# Shaping an antibody against stage VI sporulation protein F

The target was stage VI sporulation protein F from a Clostridiales bacterium, or possibly one domain of it. The site combined helices rich in methionine, leucine and valine with adjoining loops, one containing a pair of glycines.

Target sequence: MEFNPQDMKKMSQIAQRMKGKSEDEVVKELAEMIRSGQGGLTPQKAEQMFQMILPMLSNEQKKKVQKLLKELR

Starting antibody Fv: VH: QVQLQESGPGLVKPSETLSLTCAVSGYPITGLYVWGWIRQPPGKGLEWIGSIYSFLGPAYNPSLKSRVTISVDTSKNQFSLKLSSVTAADTAVYYCAGGPLYTLSFSNWGQGTLVTVSS VL: QSVLTQPPSVSAAPGQKVTISCSGSSSNSVLYFVSWYQQLPGTAPKLLIYDSNKRPSGIPDRFSGSKSGTSATLGITGLQTGDEADYYCGTLGAGLRYVFGGGTKLEIK

A model of the two together, with the target as the first chain:
């Protein structure tokens, strides 16, 4: 998949910060990754993708998506 | 580039647990990726075993679900497969694979490791 | 186990075009997020197409994908001897469960 070198470096730094974190902390870090445009995913693209898969998700998974989308605001 | 490499025993006895690890480099295991295990019996097609869909958690092949667990070790940036109660039918090349969550597919593959189930 | 049907094999001469079909187990099964993979002999699969018709970087445009409701098609034009491989479709279903088609062997004669 196409990540430029700057995106890969930023992703590695985020990985180190995420080690040992709770689920809520991971969601906050994922939201920041999306807001910053890293990995080619933006808040708009993320919301579009999550809406498309919503029918495939369990209620528990839908709640996790809602947490992430709320953090993107 | 995201790189994946399988490791684990190549020989497992019937009724025991098959255990494999996939080391991931170049991307955080907790990021917006799908991480999966796929197997291929010799001369046969691909069979999806299960995936971890980023923060959304796991999904498993219904035919294997009672015997399979996929786990993540964030401190080592690895994910793993455990398949319990193996038989000769579980002999296959096992691949770990991943891809960006928005693709919902597998753009990165390990080289595969043959696991033989034999007495 | 597989709910995706592909022809077992197809063949064509170099320079020609082929299509490989991928269908759900029932005529009413809508396919979502269809992907196509190439597996050269002795190697791991390689992603050719994702989301029905999108090519990852590095995949030449002679590989194309399309979807029509309950079926999907991989098209390969300008066939080369290096295209001789097994080809698999894959799709995402309810519960985020993935499934591969049974595979199609492409022979270049």
């Amino acid at each position: 998949m196409e990540f430029n070198p700057q995106d890969m470096k930023k992703m590695s730094q985020i990985a180190q910060r995420m080690k040992g974190k709770s689920e809520d902390e991971v969601v906050k870090e994922l939201a920041e990754m999306i807001r910053s445009g890293q990995g080619g995913l933006t808040p708009q693209k993320a919301e579009q993708m999550f809406q498309m898969i919503l029918p495939m998700l369990s209620n528990e998974q839908k709640k996790k998506v809602q947490k992430l989308l709320k953090e993107l605001r | 580039q995201v790189q994946l490499q399988e490791s684990g025993p190549g020989l497992v006895k019937p009724s025991e647990t098959l255990s494999l690890t996939c080391a991931v480099s170049g991307y955080p295991i907790t990021g917006l990726y799908v991480w999966g295990w796929i197997r291929q019996p010799p001369g046969k097609g691909l069979e999806w075993i299960g995936s971890i869909y980023s923060f959304l958690g796991p999904a498993y092949n219904p035919s294997l679900k009672s015997r399979v667990t996929i786990s993540v070790d964030t401190s080592k940036n690895q994910f793993s497969l455990k398949l319990s109660s193996v038989t000769a039918a579980d002999t296959a090349v096992y691949y770990c694979a991943g891809g960006p969550l928005y693709t919902l597919s597998f753009s990165n593959w390990g080289q595969g490791t043959l696991v033989t189930v034999s007495s | 186990q597989s709910v995706l049907t592909q022809p077992p094999s197809v063949s064509a001469a170099p320079g020609q075009k082929v299509t490989i079909s991928c269908s759900g187990s029932s005529s009413n099964s809508v396919l979502y997020f269809v992907s196509w993979y190439q597996q050269l002999p002795g190697t791991a699969p390689k992603l050719l197409i994702y989301d029905s018709n999108k090519r990852p970087s590095g995949i030449p445009d002679r590989f194309s994908g399309s979807k029509s409701g309950t079926s999907a098609t991989l098209g390969i034009t300008g066939l080369q001897t290096g295209d001789e491989a097994d080809y698999y479709c894959g799709t995402l279903g309810a519960g985020l469960r993935y499934v591969f088609g049974g595979g199609t062997k492409l022979e270049i004669k």

Antibody residues are labelled HC (heavy chain) or LC (light chain), and unlabelled residues belong to the target. Numbering runs sequentially along each chain, without an antibody scheme. Nothing was measured experimentally; all structures and binding effects were computational predictions.

## Step 1: HC L56D and LC G93S

The predicted effect of HC L56D with LC G93S was strongly unfavorable for binding. HC Leu56, in CDR-H2, had hydrogen-bonded to Gln61 through its backbone, while LC Gly93, in CDR-L3, grazed Met56. The variant could not be placed reliably. Burying a charge may have been costly, but neither edit was isolated.

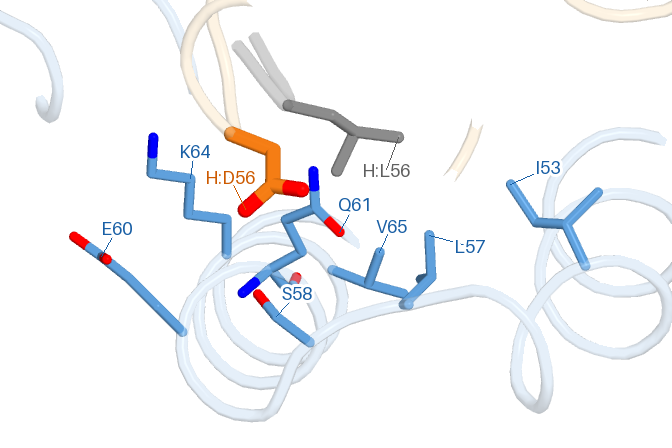
HC L56D overlaid on the earlier pose, with the old side chain gray, the new one orange, and target residues including Gln61 and Val65 blue. Throughout, dashed lines are the polar contacts of just the one model drawn; the discussion ignores those that don't recur across predictions.

## Step 2: HC P28E

The computed outcome of HC P28E was no real change in binding. In CDR-H1, proline had rested against Met11 and Ala15; glutamate only brushed Ala15, and HC Pro100 lost Met1. These contacts apparently mattered little, and the starting antibody remained the working design.

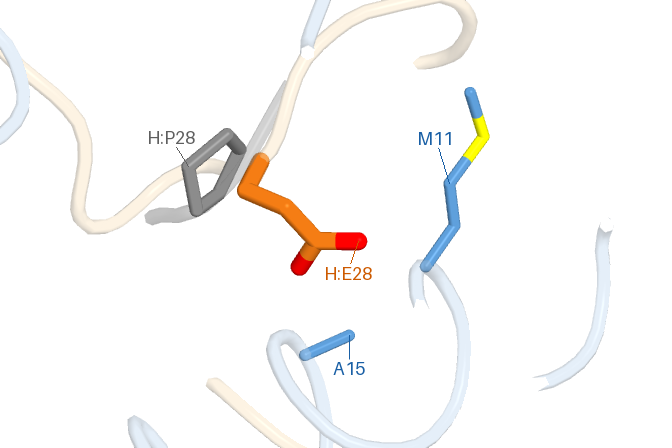
HC P28E beside Met11 and Ala15.

## Step 3: HC F55K and L56E

Incorporating HC F55K and L56E sharply reduced predicted affinity, leaving no dependable pose. HC Phe55 had nestled among Leu30, Phe50, Lys64, Val65 and Leu68. Two charged side chains probably suited this largely greasy patch poorly.

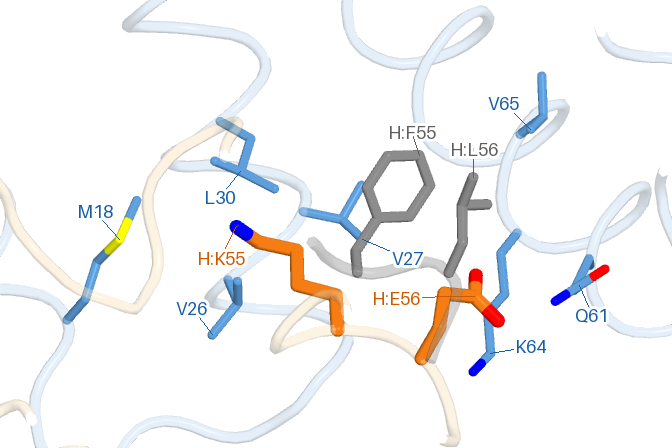
HC F55K and L56E overlaid on the earlier pose near Leu30, Gln61 and Lys64.

## Step 4: HC L104F

When HC L104F was applied, modelled binding strengthened. This CDR-H3 leucine had scarcely reached Ile53, whereas phenylalanine packed against both Met49 and Ile53. The larger ring plausibly filled a nonpolar gap, and it entered the working design.

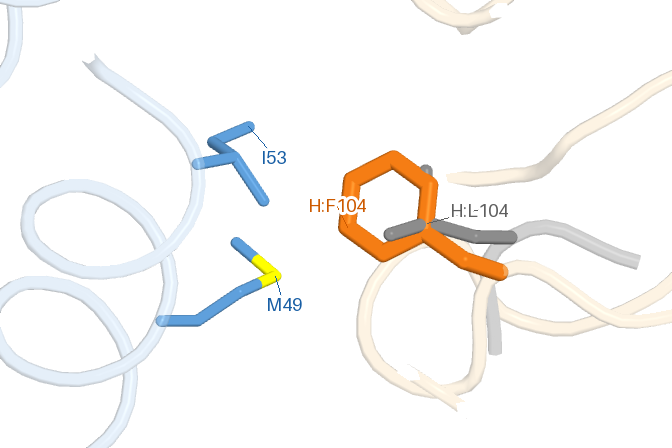
HC L104F beside Met49 and Ile53.

## Step 5: LC Y32L

LC Y32L, in CDR-L1, was predicted to be unfavorable for binding and was dropped. Both side chains lay against Met56, so the contacts did not explain the loss.

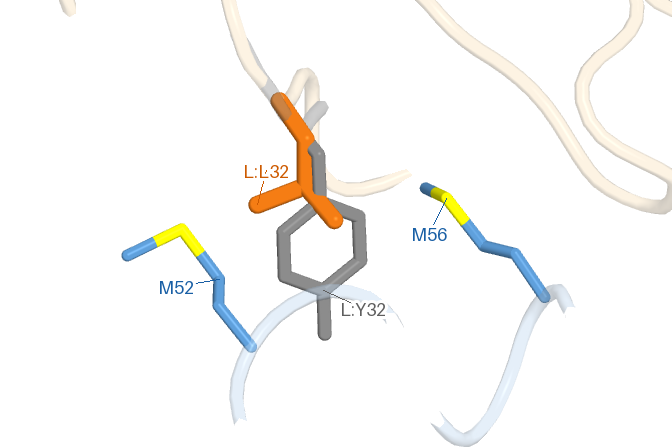
LC Y32L beside Met52 and Met56.

## Step 6: HC L101W and Y102S

HC L101W with Y102S, both in CDR-H3, brought no real change in predicted binding. Tryptophan packed against Phe50, which leucine had only skimmed. Serine retained tyrosine's contacts with Gly40 and Leu41 and hydrogen-bonded to the Gly39 backbone. Shifts elsewhere may have offset this: HC Phe55 traded Phe50 and Val65 for Val27, and Gln61 bonded to LC Gly95 instead of HC Leu56. The working design was unchanged.

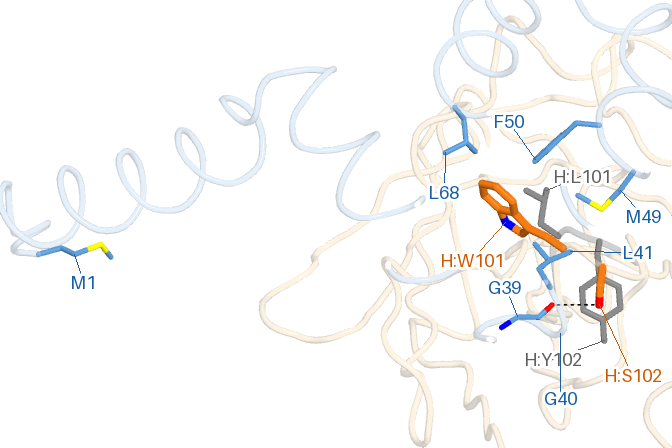
HC L101W and Y102S near Gly39, Leu41 and Phe50.

## Step 7: HC L56Q and LC A94K

Incorporating HC L56Q and LC A94K greatly reduced computed affinity, and no trustworthy pose emerged. LC Ala94 had only grazed Met56. Glutamine could in principle have kept the backbone bond from HC Leu56 to Gln61, so the old contacts offered no clear explanation.

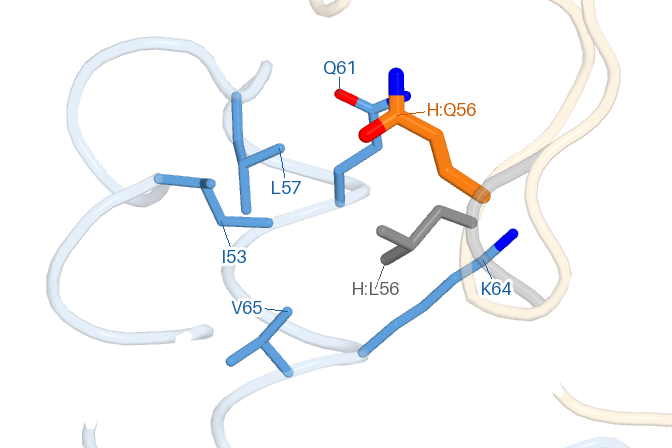
HC L56Q overlaid on the earlier pose near Leu57, Gln61 and Val65.

## Step 8: HC S54P and LC G95W

With HC S54P and LC G95W applied, predicted binding strengthened, and both were kept. LC Trp95 preserved glycine's backbone bond to Met56 and added packing against Leu57 and Ser58. Neither residue at HC 54 touched the target steadily, though proline may have stiffened CDR-H2. HC Phe55 exchanged Phe50 for Val27, HC Leu56 settled against Gln61, and HC Leu32 lost Ile34. Either edit could have driven the gain.

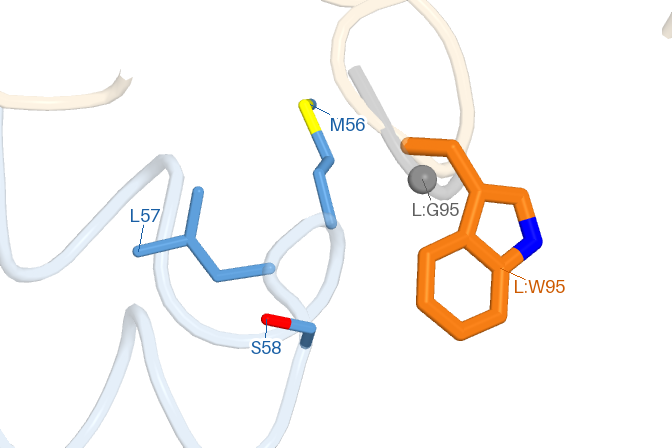
LC G95W beside Met56, Leu57 and Ser58.

## Step 9: HC Y102A and LC W95G

The modelled effect of HC Y102A with LC W95G was neutral, and neither was adopted. Glycine gave up Leu57 and Ser58, while alanine held Gly40 and Leu41 and formed a backbone bond with Gly39. HC Leu32, HC Pro100 and HC Leu101 also gained contacts, so gains and losses may have cancelled.

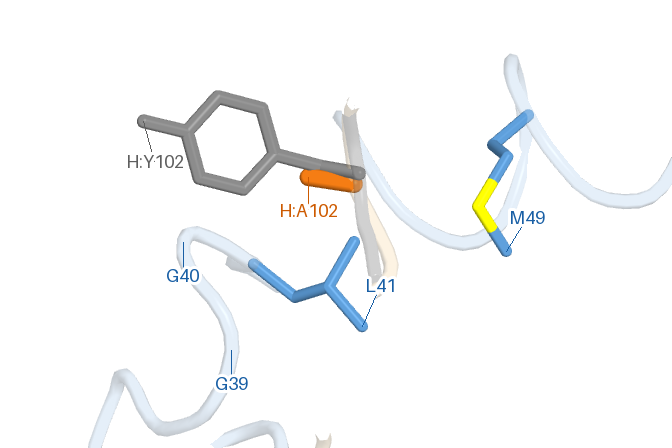
HC Y102A near Gly39, Gly40 and Leu41, with the old binder overlaid on the new pose.

## Step 10: HC L101V and LC F33L

The outcome of HC L101V with LC F33L was a large predicted loss of binding. Valine hardly reached Met49, where leucine had packed, and LC Leu33 kept Met52 but lost Ile53. HC Phe55 also lost Val65 and its bond to Lys64. Shrinking two hydrophobic side chains together probably loosened the fit.

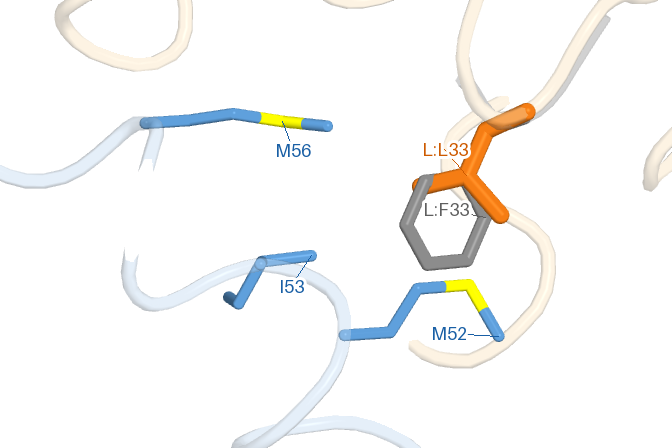
LC F33L near Met52 and Ile53, with the old binder overlaid on the new pose.

## Step 11: HC L32D

Incorporating HC L32D cut predicted affinity severely, and the complex became uncertain. This CDR-H1 leucine had leaned on Met33 and Gln38. Aspartate there would likely have had to shed water without a compensating positive partner.

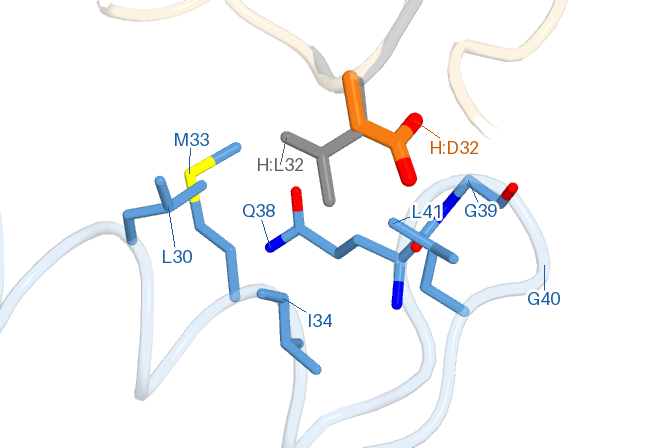
HC L32D overlaid on the earlier pose near Leu30, Met33 and Gln38.

## Step 12: HC Y102N and LC A94V

When HC Y102N and LC A94V were applied, computed binding weakened. Asparagine kept Leu41 but lost Gly40, and HC Leu56 stopped packing against Gln61. Valine, like alanine, merely brushed Met56. The thinner packing may explain the loss, but could not be assigned to one edit.

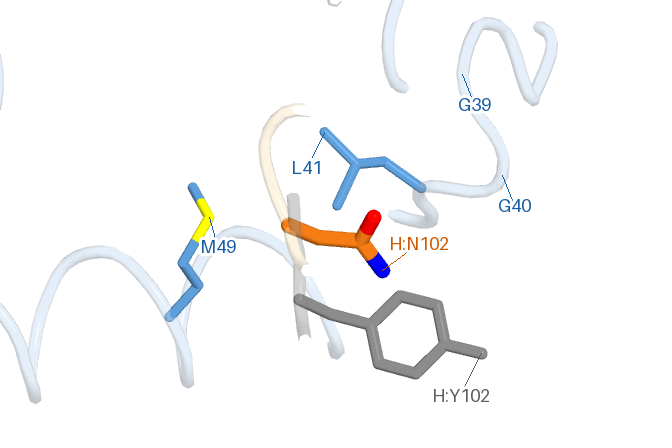
HC Y102N beside Gly39, Gly40 and Leu41.

## Step 13: HC Y102S

HC Y102S alone was predicted to be neutral and was not adopted. Serine retained Leu41 but not Gly40, and HC Phe55 lost its bond to Lys64. The tyrosine ring therefore seemed dispensable.

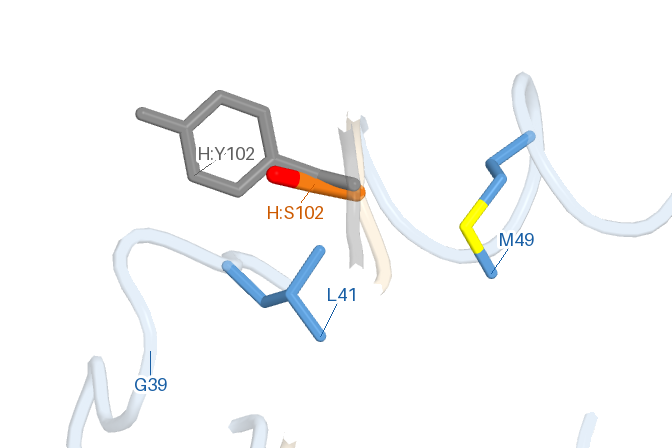
HC Y102S near Gly39 and Leu41, with the old binder overlaid on the new pose.

## Step 14: HC L32Y and F55N

HC L32Y with F55N produced a large loss of modelled binding and no credible pose. HC Leu32 had contacted Met33 and Gln38, while HC Phe55 spanned Val26, Val27, Leu30, Lys64, Val65 and Leu68. Small, polar asparagine probably could not cover that surface, and tyrosine may have added crowding.

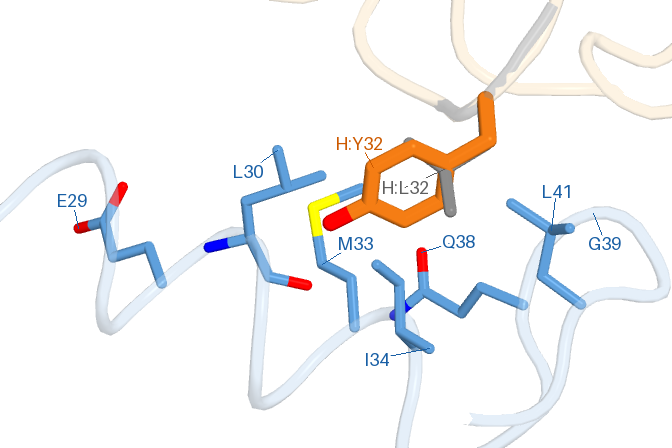
HC L32Y overlaid on the earlier pose near Leu30, Met33 and Gln38.

## Step 15: HC L101W and Y102S

Incorporating HC L101W and Y102S boosted predicted affinity, and both joined the working design. Where leucine had met only Met49, tryptophan reached Leu30, Leu41, Met49 and Phe50. Both new residues made backbone bonds with Gly39, and serine's hydroxyl bonded to the Gly39 and Gly40 backbones. HC Pro100 gained Gly39 and LC Leu96 gained Ile53, although HC Phe55 lost Val65.

Serine alone had been neutral, which pointed to tryptophan or the pairing. The same pair had made little difference in step 6, so its benefit apparently depended on one or both edits from step 8.

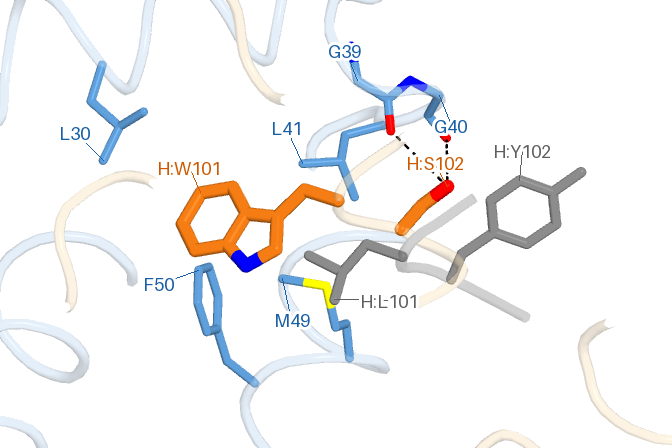
HC L101W and Y102S near Leu30, Gly39, Leu41 and Phe50.

## Step 16: LC Y32T

When LC Y32T was applied, predicted binding stayed about the same, and tyrosine was retained. Threonine kept Met56 but lost Met52. A ring evidently was not essential here, leaving leucine's poorer showing in an earlier background unexplained.

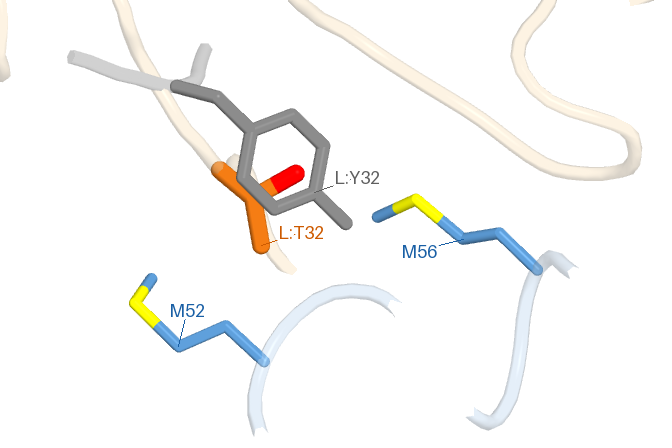
LC Y32T beside Met52 and Met56.

## Step 17: HC G57F and S102N

The computed effect of HC G57F with S102N was strongly unfavorable, with no reliable placement. HC Gly57 had lacked steady target contact, but a bulky replacement may have distorted CDR-H2. Asparagine may also have disrupted serine's bonds to Gly39 and Gly40.

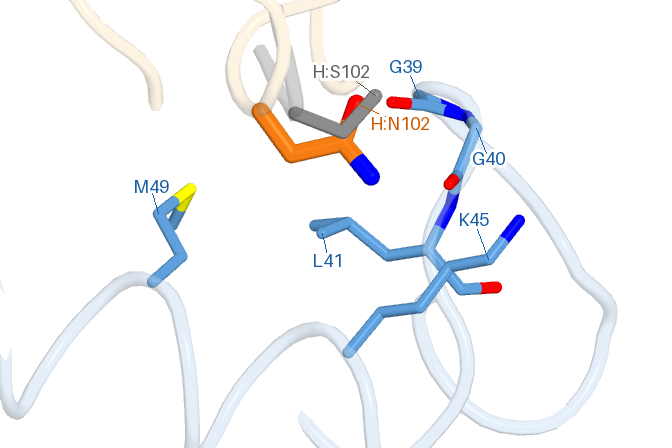
HC S102N overlaid on the earlier pose near Gly39, Gly40 and Leu41.

## Step 18: HC L56Y

The outcome of HC L56Y was a large loss of predicted binding, leaving the pose unresolved. Leucine had packed against Gln61 and bonded to it through the backbone. Every replacement tried here carried a polar or charged group, suggesting a preference for aliphatic character, although only tyrosine was tested alone.

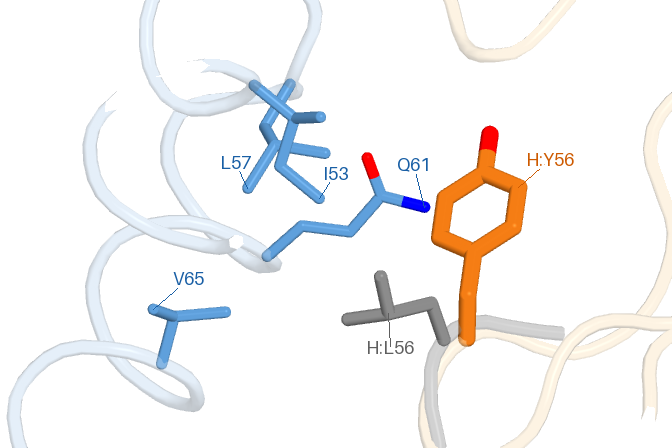
HC L56Y overlaid on the earlier pose near Leu57, Gln61 and Val65.

## The final design and what the target wants

The best design was that of step 15, carrying HC S54P, L101W, Y102S and L104F with LC G95W. It was predicted to bind far better than the start, with a confidently modelled interface.

Final sequence: VH: QVQLQESGPGLVKPSETLSLTCAVSGYPITGLYVWGWIRQPPGKGLEWIGSIYPFLGPAYNPSLKSRVTISVDTSKNQFSLKLSSVTAADTAVYYCAGGPWSTFSFSNWGQGTLVTVSS VL: QSVLTQPPSVSAAPGQKVTISCSGSSSNSVLYFVSWYQQLPGTAPKLLIYDSNKRPSGIPDRFSGSKSGTSATLGITGLQTGDEADYYCGTLGAWLRYVFGGGTKLEIK

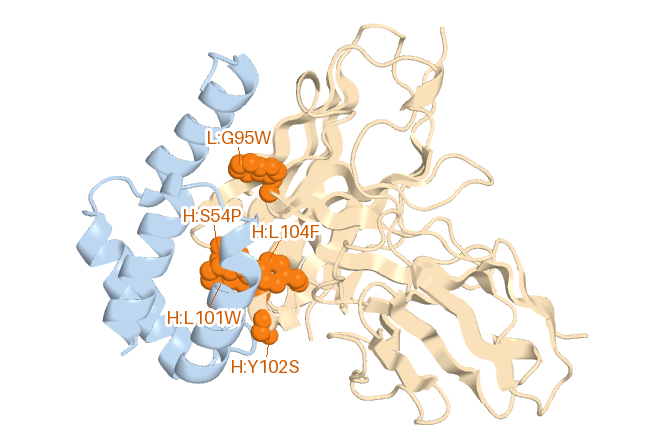
The final complex, with the target pale blue, the binder pale orange and the changed side chains as orange spheres.

The predictions favored large hydrophobic side chains against the helices: HC Phe55 on Val26, Val27, Leu30 and Leu68, HC Trp101 on Leu30, Met49 and Phe50, and HC Phe104 and LC Phe33 around Ile53. Beside the Gly39 loop, they favored a small hydrogen-bonding serine at HC 102, paired with the tryptophan. Leucine suited HC 32 and HC 56. In CDR-L3, LC Leu92, LC Trp95 and LC Leu96 covered Met56 through Ser58, though the contribution of LC Trp95 was never isolated.

HC 28 and LC 32 tolerated some change. The predictions argued against charge at HC 32 and tyrosine at HC 56. Less certainly, because the edits came in pairs, they also disfavored other polar replacements at HC 55 and HC 56, asparagine at HC 102, and shrinking HC 101 and LC 33 together.